# An antibody Fv against a LysR-type helix-turn-helix protein

The starting design is an antibody Fv, with heavy (HC) and light (LC) variable domains, modelled against an HTH LysR-type domain-containing protein from Saccharospirillaceae.

Target: MIDLNLYRVFDAVYRERNLTLAGRRLGVSQPAVSNALGRLRSHYNDPLFIRRGREMRPTALAERIVPTVQQALMMLGETLEPGR

Starting design: VH: EVKLHQSGAELVNPGASVKISCKAPGYASTYSYTEWVKQRPGHGLEWIGEIDPENGKTNYNEKFKDKATFTADTSSNTAYMQLSSLTSDDSAVYYCAKGSVRYWGQGTTVTVSS VL: DIELTQSPSSMYASLGERVTITCKASQDIEKSLNWFQQKPGKSPKTLIYHSNFLNDGVPSRFSGSGSGQDYSLIISSLEFEDMGIYYCLQTYDPPATFGGGTKLELK

A model of the two together, with the target as the first chain:
Amino acid sequence: MIDLNLYRVFDAVYRERNLTLAGRRLGVSQPAVSNALGRLRSHYNDPLFIRRGREMRPTALAERIVPTVQQALMMLGETLEPGR
Amino acid sequence: EVKLHQSGAELVNPGASVKISCKAPGYASTYSYTEWVKQRPGHGLEWIGEIDPENGKTNYNEKFKDKATFTADTSSNTAYMQLSSLTSDDSAVYYCAKGSVRYWGQGTTVTVSS
Amino acid sequence: DIELTQSPSSMYASLGERVTITCKASQDIEKSLNWFQQKPGKSPKTLIYHSNFLNDGVPSRFSGSGSGQDYSLIISSLEFEDMGIYYCLQTYDPPATFGGGTKLELK
Repeated sequence: MIDLNLYRVFDAVYRERNLTLAGRRLGVSQPAVSNALGRLRSHYNDPLFIRRGREMRPTALAERIVPTVQQALMMLGETLEPGR
Repeated sequence: EVKLHQSGAELVNPGASVKISCKAPGYASTYSYTEWVKQRPGHGLEWIGEIDPENGKTNYNEKFKDKATFTADTSSNTAYMQLSSLTSDDSAVYYCAKGSVRYWGQGTTVTVSS
Repeated sequence: DIELTQSPSSMYASLGERVTITCKASQDIEKSLNWFQQKPGKSPKTLIYHSNFLNDGVPSRFSGSGSGQDYSLIISSLEFEDMGIYYCLQTYDPPATFGGGTKLELK
């Protein structure tokens, strides 16, 4: 069973294209982000992001799942504002 | 699987220009960069550079920055490479690629006549 | 630029043999290395990307390994269709660079 917090890491890496900046967004260290990405890679059998210079570029699979991941995170976040 | 389709072979005169196209399927338009590679016998393979079709951002290999110019048309999912001031050294097979050089086009042979 | 030293430059092997081709980078490239095959007159076909991920449609007899500077392509049991030229390529830092190739011929 996948740790759903890994999807918070996936989204942060996608938005920042940089592991250090993704860590700042989440309030965790870059090694923690790298470890979480490694676990995601195992679940998808895909690197999801590939280093290119200073940037982490999403793979085709990562691009394909981004809309669903971001929508799920948004929906879960909305449960914290029930009277909004 | 991503299939990239390149324009056909070119026979051109020295000093002329040529423009090579690389069309991706619509679902592949989410891949941000189209990359270009030159292959000649005896010179191996050389990365020419890349373009992000979404915003037009380019990165050129310094070796080719005065030779190659990249453009993209997002409405047709097509990237272009123009080679200018052609010489016999530009005779080669040119490939487009996507996904950090994971998916390759079929190649376009450019022959510069004497 | 990052240099890739590929070994061997050519080899002969028998059907069913285990084949190993190596690629050494001039610096740590953090697994940003692909392997591709090219047959005469054909376009390149990626076998392995990001060091050890098998590309779509590639037979499971192909595998990749390595990290840091040292990478390997392994064919567990050579088949007739595997002859051709094999290349490594790094995508870690622009410009992307390529190994010199390994020509694989059947005995």

Residues are numbered sequentially along each chain, and those without HC or LC belong to the target. HC Glu35, HC Glu50 and LC Glu30 form salt bridges with a trio of strand arginines: Arg51, Arg52 and Arg57. LC Tyr49, LC His50 and LC Phe53 cover the loop around Pro47, while HC Tyr31 rests on helical Ala60.

All structures and outcomes here are computed, not measured. Each round is compared with the reference, the best design so far.

## The light chain at the target's loop and strand

Problem 1. Framework residue LC Tyr49 hydrogen-bonds to Asp46 and lies against Pro47. Is LC Tyr49Met expected to increase affinity?

Solution. No; a decrease is expected. Methionine only grazes Ile50, and neighbouring contacts shift. Losing both the hydroxyl and the ring probably loosens the hold on the loop.

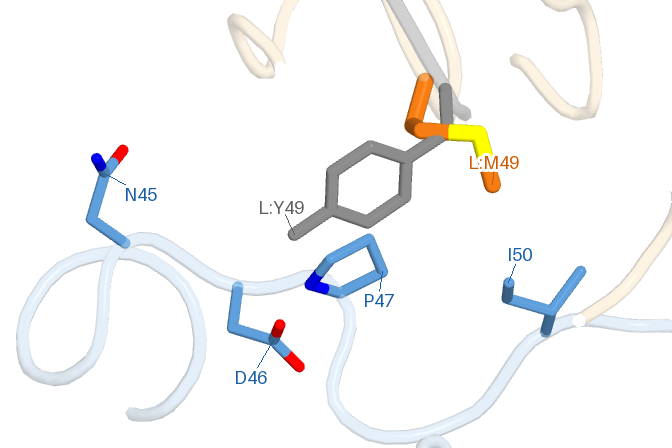
LC Tyr49Met near Asp46, Pro47 and Ile50, with the old side chain gray, the new one orange and target residues blue. In every panel, a dashed line is a polar contact in that particular model; the text counts only contacts that most of the models share.

Problem 2. LC His50 sits against Pro47 and Ile50, while LC Thr91 brushes Ile50, Arg51 and Arg52. Is LC His50Val with LC Thr91Asp worth synthesizing for tighter binding?

Solution. No, it is predicted to bind far worse, and the model cannot place it reliably. Lost ring packing or a poorly accommodated charge could be responsible.

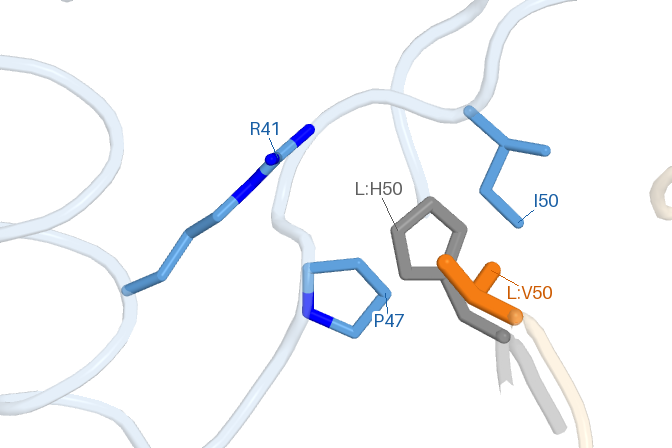
LC His50Val with Arg41, Pro47 and Ile50.

Problem 3. LC Ser32 lightly touches Ile50 and Arg51. LC Tyr92 leans on Arg51 and shares a backbone hydrogen bond with Gly53. Can LC Ser32Pro with LC Tyr92Arg be regarded as beneficial?

Solution. No, the pair is predicted to be highly detrimental, leaving the pose uncertain. Arginine may repel Arg51, and proline may distort CDR-L1.

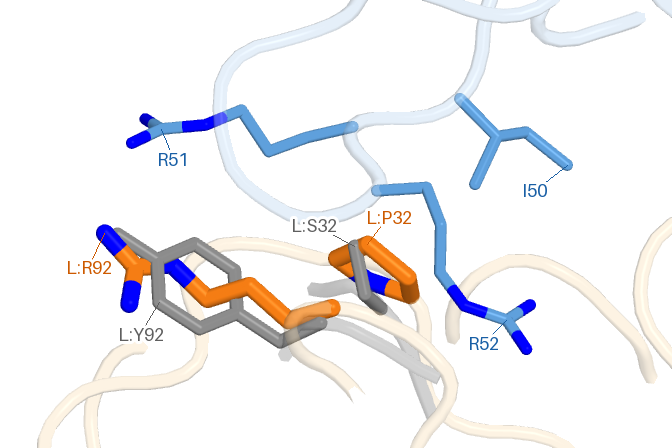
LC Ser32Pro and LC Tyr92Arg, overlaid on the earlier pose beside Ile50, Arg51 and Arg52.

## Around the arginines and the neighbouring loops

Problem 4. HC Glu35 forms a salt bridge with Arg52. Is HC Glu35Trp a help, a hindrance or neither?

Solution. A major hindrance, by prediction, with no dependable pose. Tryptophan removes the complementary charge and probably crowds the site.

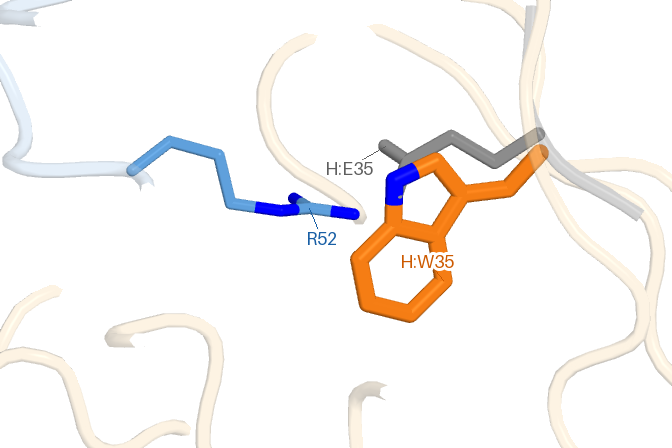
HC Glu35Trp, overlaid on the earlier pose beside Arg52.

Problem 5. HC Glu50 pairs with both Arg52 and Arg57, and LC Tyr49 holds Asp46 and Pro47. Would HC Glu50Leu with LC Tyr49Asn be an upgrade?

Solution. No, a large predicted downgrade, without a trustworthy pose. An acid and a ring disappear together, so this round cannot apportion the loss.

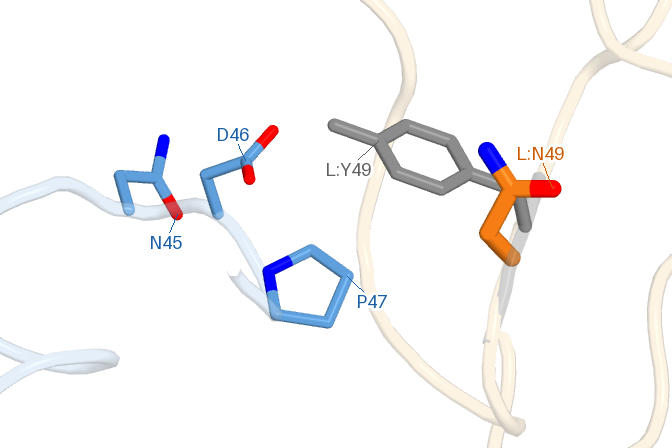
LC Tyr49Asn, overlaid on the earlier pose beside Asn45, Asp46 and Pro47.

Problem 6. LC Tyr49 contacts Asp46 and Pro47, and LC Tyr92 contacts Arg51 and Gly53. Is LC Tyr49Lys with LC Tyr92Asp expected to increase affinity?

Solution. No; a steep decrease is expected, and the placement is unreliable. Each new charge looks complementary to a nearby target residue, but apparently the two cannot replace the aromatic packing.

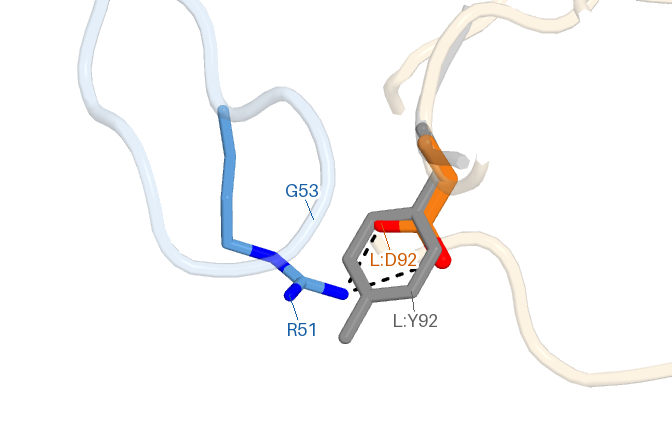
LC Tyr92Asp with Arg51 and Gly53.

Problem 7. HC Glu50 bridges Arg52 and Arg57. Is HC Glu50Thr worth synthesizing?

Solution. No, predicted binding is much weaker, and no convincing pose emerges. Threonine is polar, but presumably lacks the reach and charge to hold two arginines.

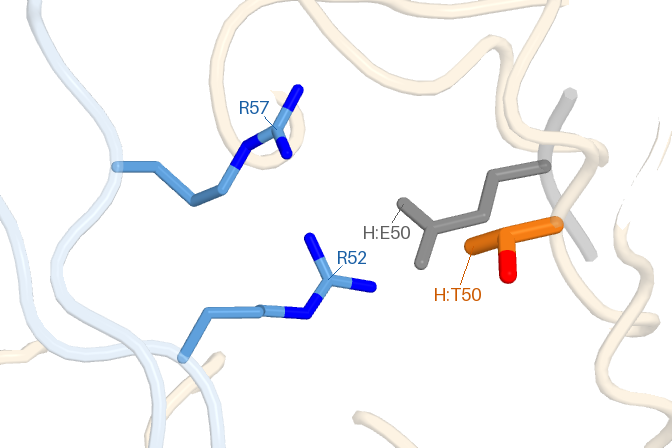
HC Glu50Thr with Arg52 and Arg57.

Problem 8. Can HC Glu50Leu alone, replacing the same two salt bridges, be regarded as beneficial?

Solution. No, it is computed to be severely detrimental, again with an uncertain pose. Leucine is closer to glutamate in size, which points to charge as the missing feature. This mutation could by itself explain round 5.

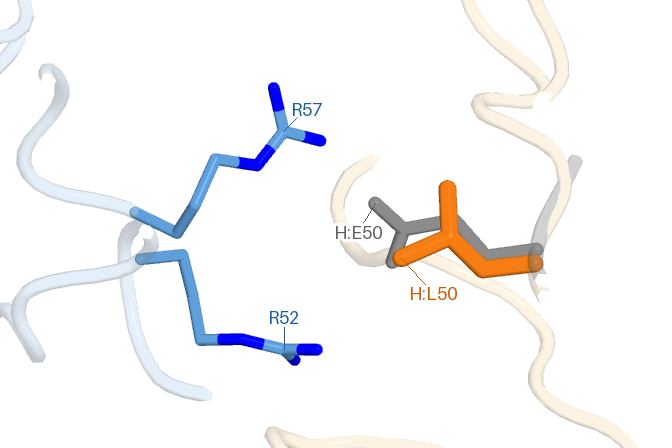
HC Glu50Leu with Arg52 and Arg57.

Problem 9. LC Asp93, in CDR-L3, only skims Gly53. Is LC Asp93Pro a help, a hindrance or neither?

Solution. A predicted hindrance, with the pose left in doubt. So light a contact does not explain this; proline may bend the backbone that positions LC Tyr92.

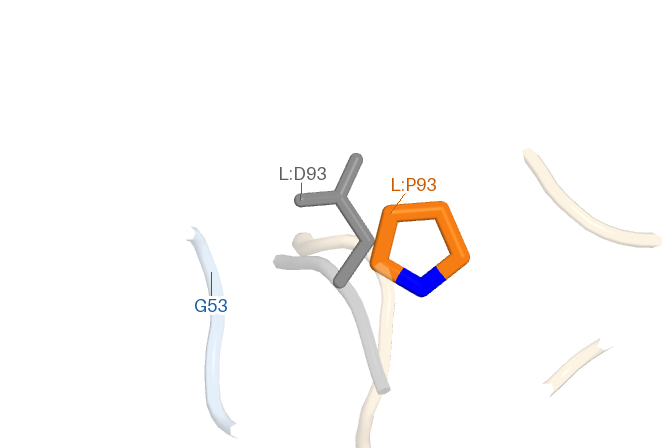
LC Asp93Pro with Gly53.

## CDR-H1 beside the helices and strand

Problem 10. HC Tyr31 rests against Ala60. Would HC Tyr31Arg be an upgrade?

Solution. Yes, a predicted upgrade, and it becomes the reference. Arginine hydrogen-bonds to Tyr14 and forms a salt bridge with Glu63, likely because its long, positive side chain suits this acidic spot. LC Ser32 and LC Thr91 also gain hydrogen bonds to Arg51 and Arg52, respectively.

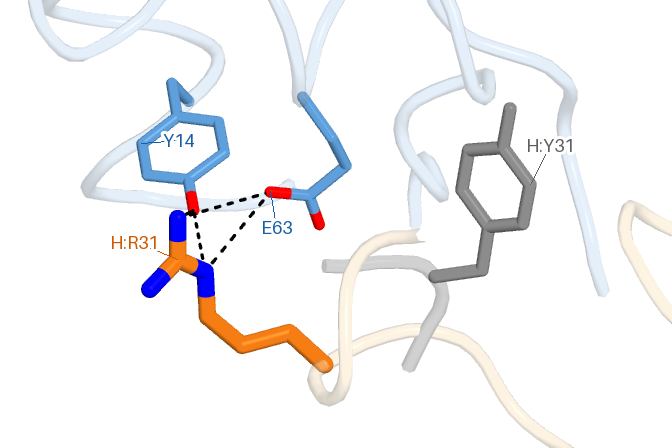
HC Tyr31Arg with Tyr14 and Glu63, the old binder overlaid on the new pose.

Problem 11. HC Tyr33 lies against Arg57. Is HC Tyr33Phe expected to increase affinity?

Solution. No; essentially no change is expected, so the reference keeps tyrosine. Phenylalanine makes the same contact, suggesting that the hydroxyl adds little.

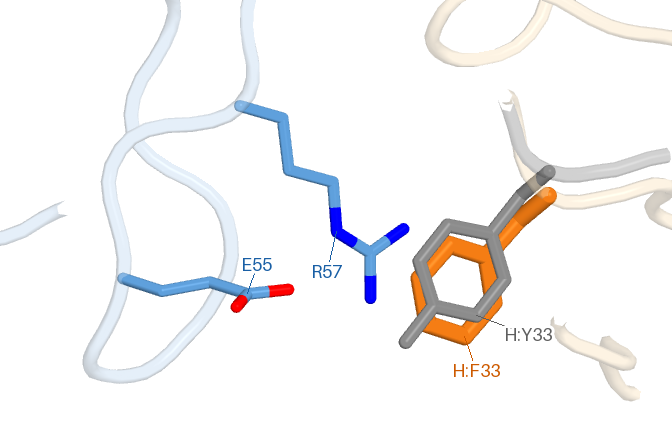
HC Tyr33Phe with Glu55 and Arg57.

## The light-chain rim and CDR-H3

Problem 12. LC Phe53 covers Asn45, Asp46 and Pro47, while LC Pro94 now only brushes Arg52. Is LC Phe53Tyr with LC Pro94Glu worth synthesizing?

Solution. Yes, likely worth it: predicted binding improves, and both mutations join the reference. Tyrosine keeps the same packing and glutamate only grazes Arg52, so the contacts leave the gain unexplained. Extra negative charge near the arginines may help, but neither mutation is tested alone.

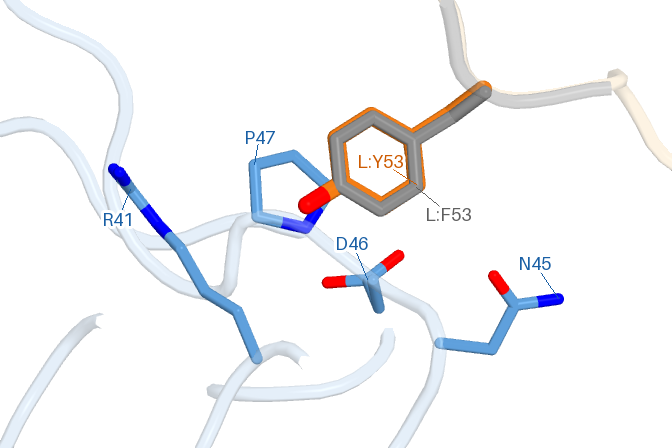
LC Phe53Tyr with Arg41, Asn45, Asp46 and Pro47.

Problem 13. LC Tyr49 still hydrogen-bonds to Asp46 and presses on Pro47. Can LC Tyr49Ser be regarded as beneficial?

Solution. No, it is predicted to be strongly detrimental. Serine makes no lasting contact, its hydroxyl probably falling short of Asp46. Together with the methionine result, this suggests the site needs both tyrosine's ring and its far-reaching hydroxyl.

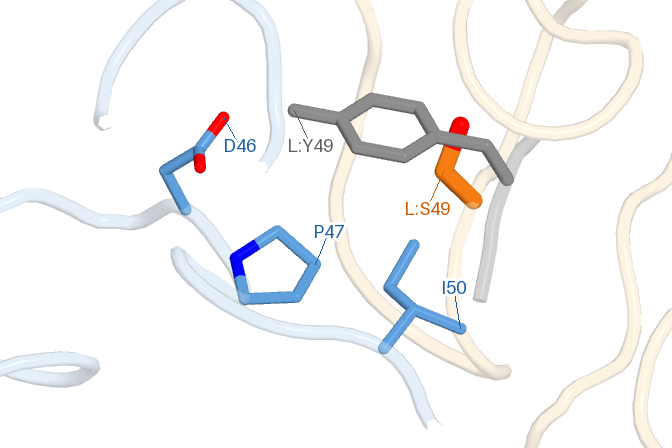
LC Tyr49Ser with Asp46, Pro47 and Ile50.

Problem 14. HC Tyr103 sits on Ala60, and LC Tyr53 covers Asn45, Asp46 and Pro47. Is HC Tyr103Thr with LC Tyr53His a help, a hindrance or neither?

Solution. A large predicted hindrance. Histidine stays against Asp46 and Pro47 and hydrogen-bonds to the Asn45 backbone, whereas threonine loses stable contact. The uncovered Ala60 is the likelier cause, though the pairing prevents certainty.

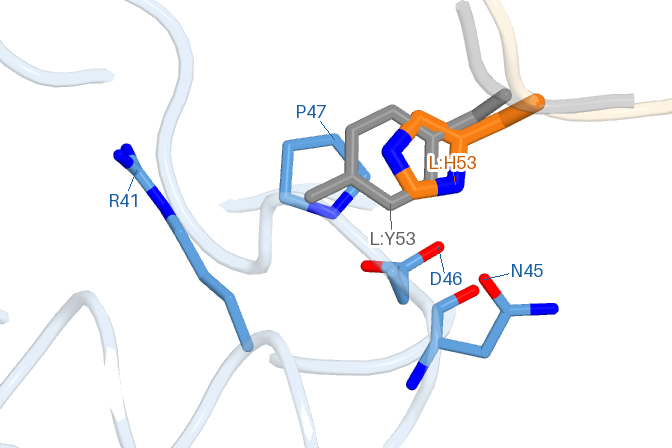
LC Tyr53His with Arg41, Asn45, Asp46 and Pro47.

Problem 15. HC Gly99, in CDR-H3, has no persistent contact with the target. Would HC Gly99Phe be an upgrade?

Solution. Yes, an upgrade is predicted, and it becomes the reference. The ring settles against Thr59, Ala60 and Glu63, probably filling space that glycine leaves empty.

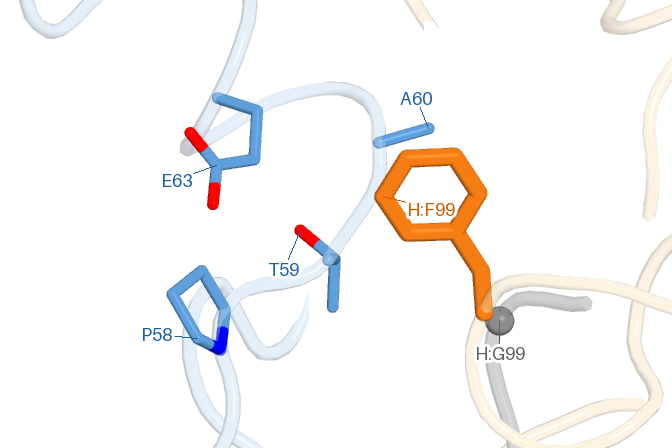
HC Gly99Phe with Pro58, Thr59, Ala60 and Glu63.

## What the target wants from a binder

The best design overall carries HC Tyr31Arg, HC Gly99Phe, LC Phe53Tyr and LC Pro94Glu. Its interface is confidently modelled, and its predicted binding is far better than the starting design's.

Final design: VH: EVKLHQSGAELVNPGASVKISCKAPGYASTRSYTEWVKQRPGHGLEWIGEIDPENGKTNYNEKFKDKATFTADTSSNTAYMQLSSLTSDDSAVYYCAKFSVRYWGQGTTVTVSS VL: DIELTQSPSSMYASLGERVTITCKASQDIEKSLNWFQQKPGKSPKTLIYHSNYLNDGVPSRFSGSGSGQDYSLIISSLEFEDMGIYYCLQTYDEPATFGGGTKLELK

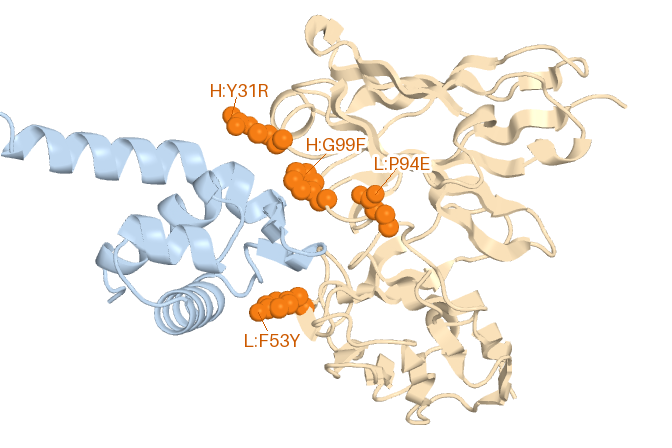
The final complex, with the target pale blue, the binder pale orange and the mutated side chains as orange spheres.

The predictions favor acids facing the strand arginines. In the final model HC Glu50 pairs with Arg52 and Arg57, LC Glu30 with Arg51, and LC Glu94 now with Arg52. Basic residues suit the target's acids, with HC Arg31 at Glu63 and HC Arg102 at Asp46.

Rings supply much of the rest: LC Tyr49, LC His50 and LC Tyr53 over the Pro47 loop, LC Tyr92 on Arg51, and HC Phe99 and HC Tyr103 around Ala60. At HC position 33, either tyrosine or phenylalanine serves against Arg57.

The predictions argue against removing the charge of HC Glu50, replacing LC Tyr49, or introducing tryptophan at HC position 35 or proline at LC position 93. Trading the other interface rings for smaller or charged residues also looks risky, although that evidence comes from paired mutations.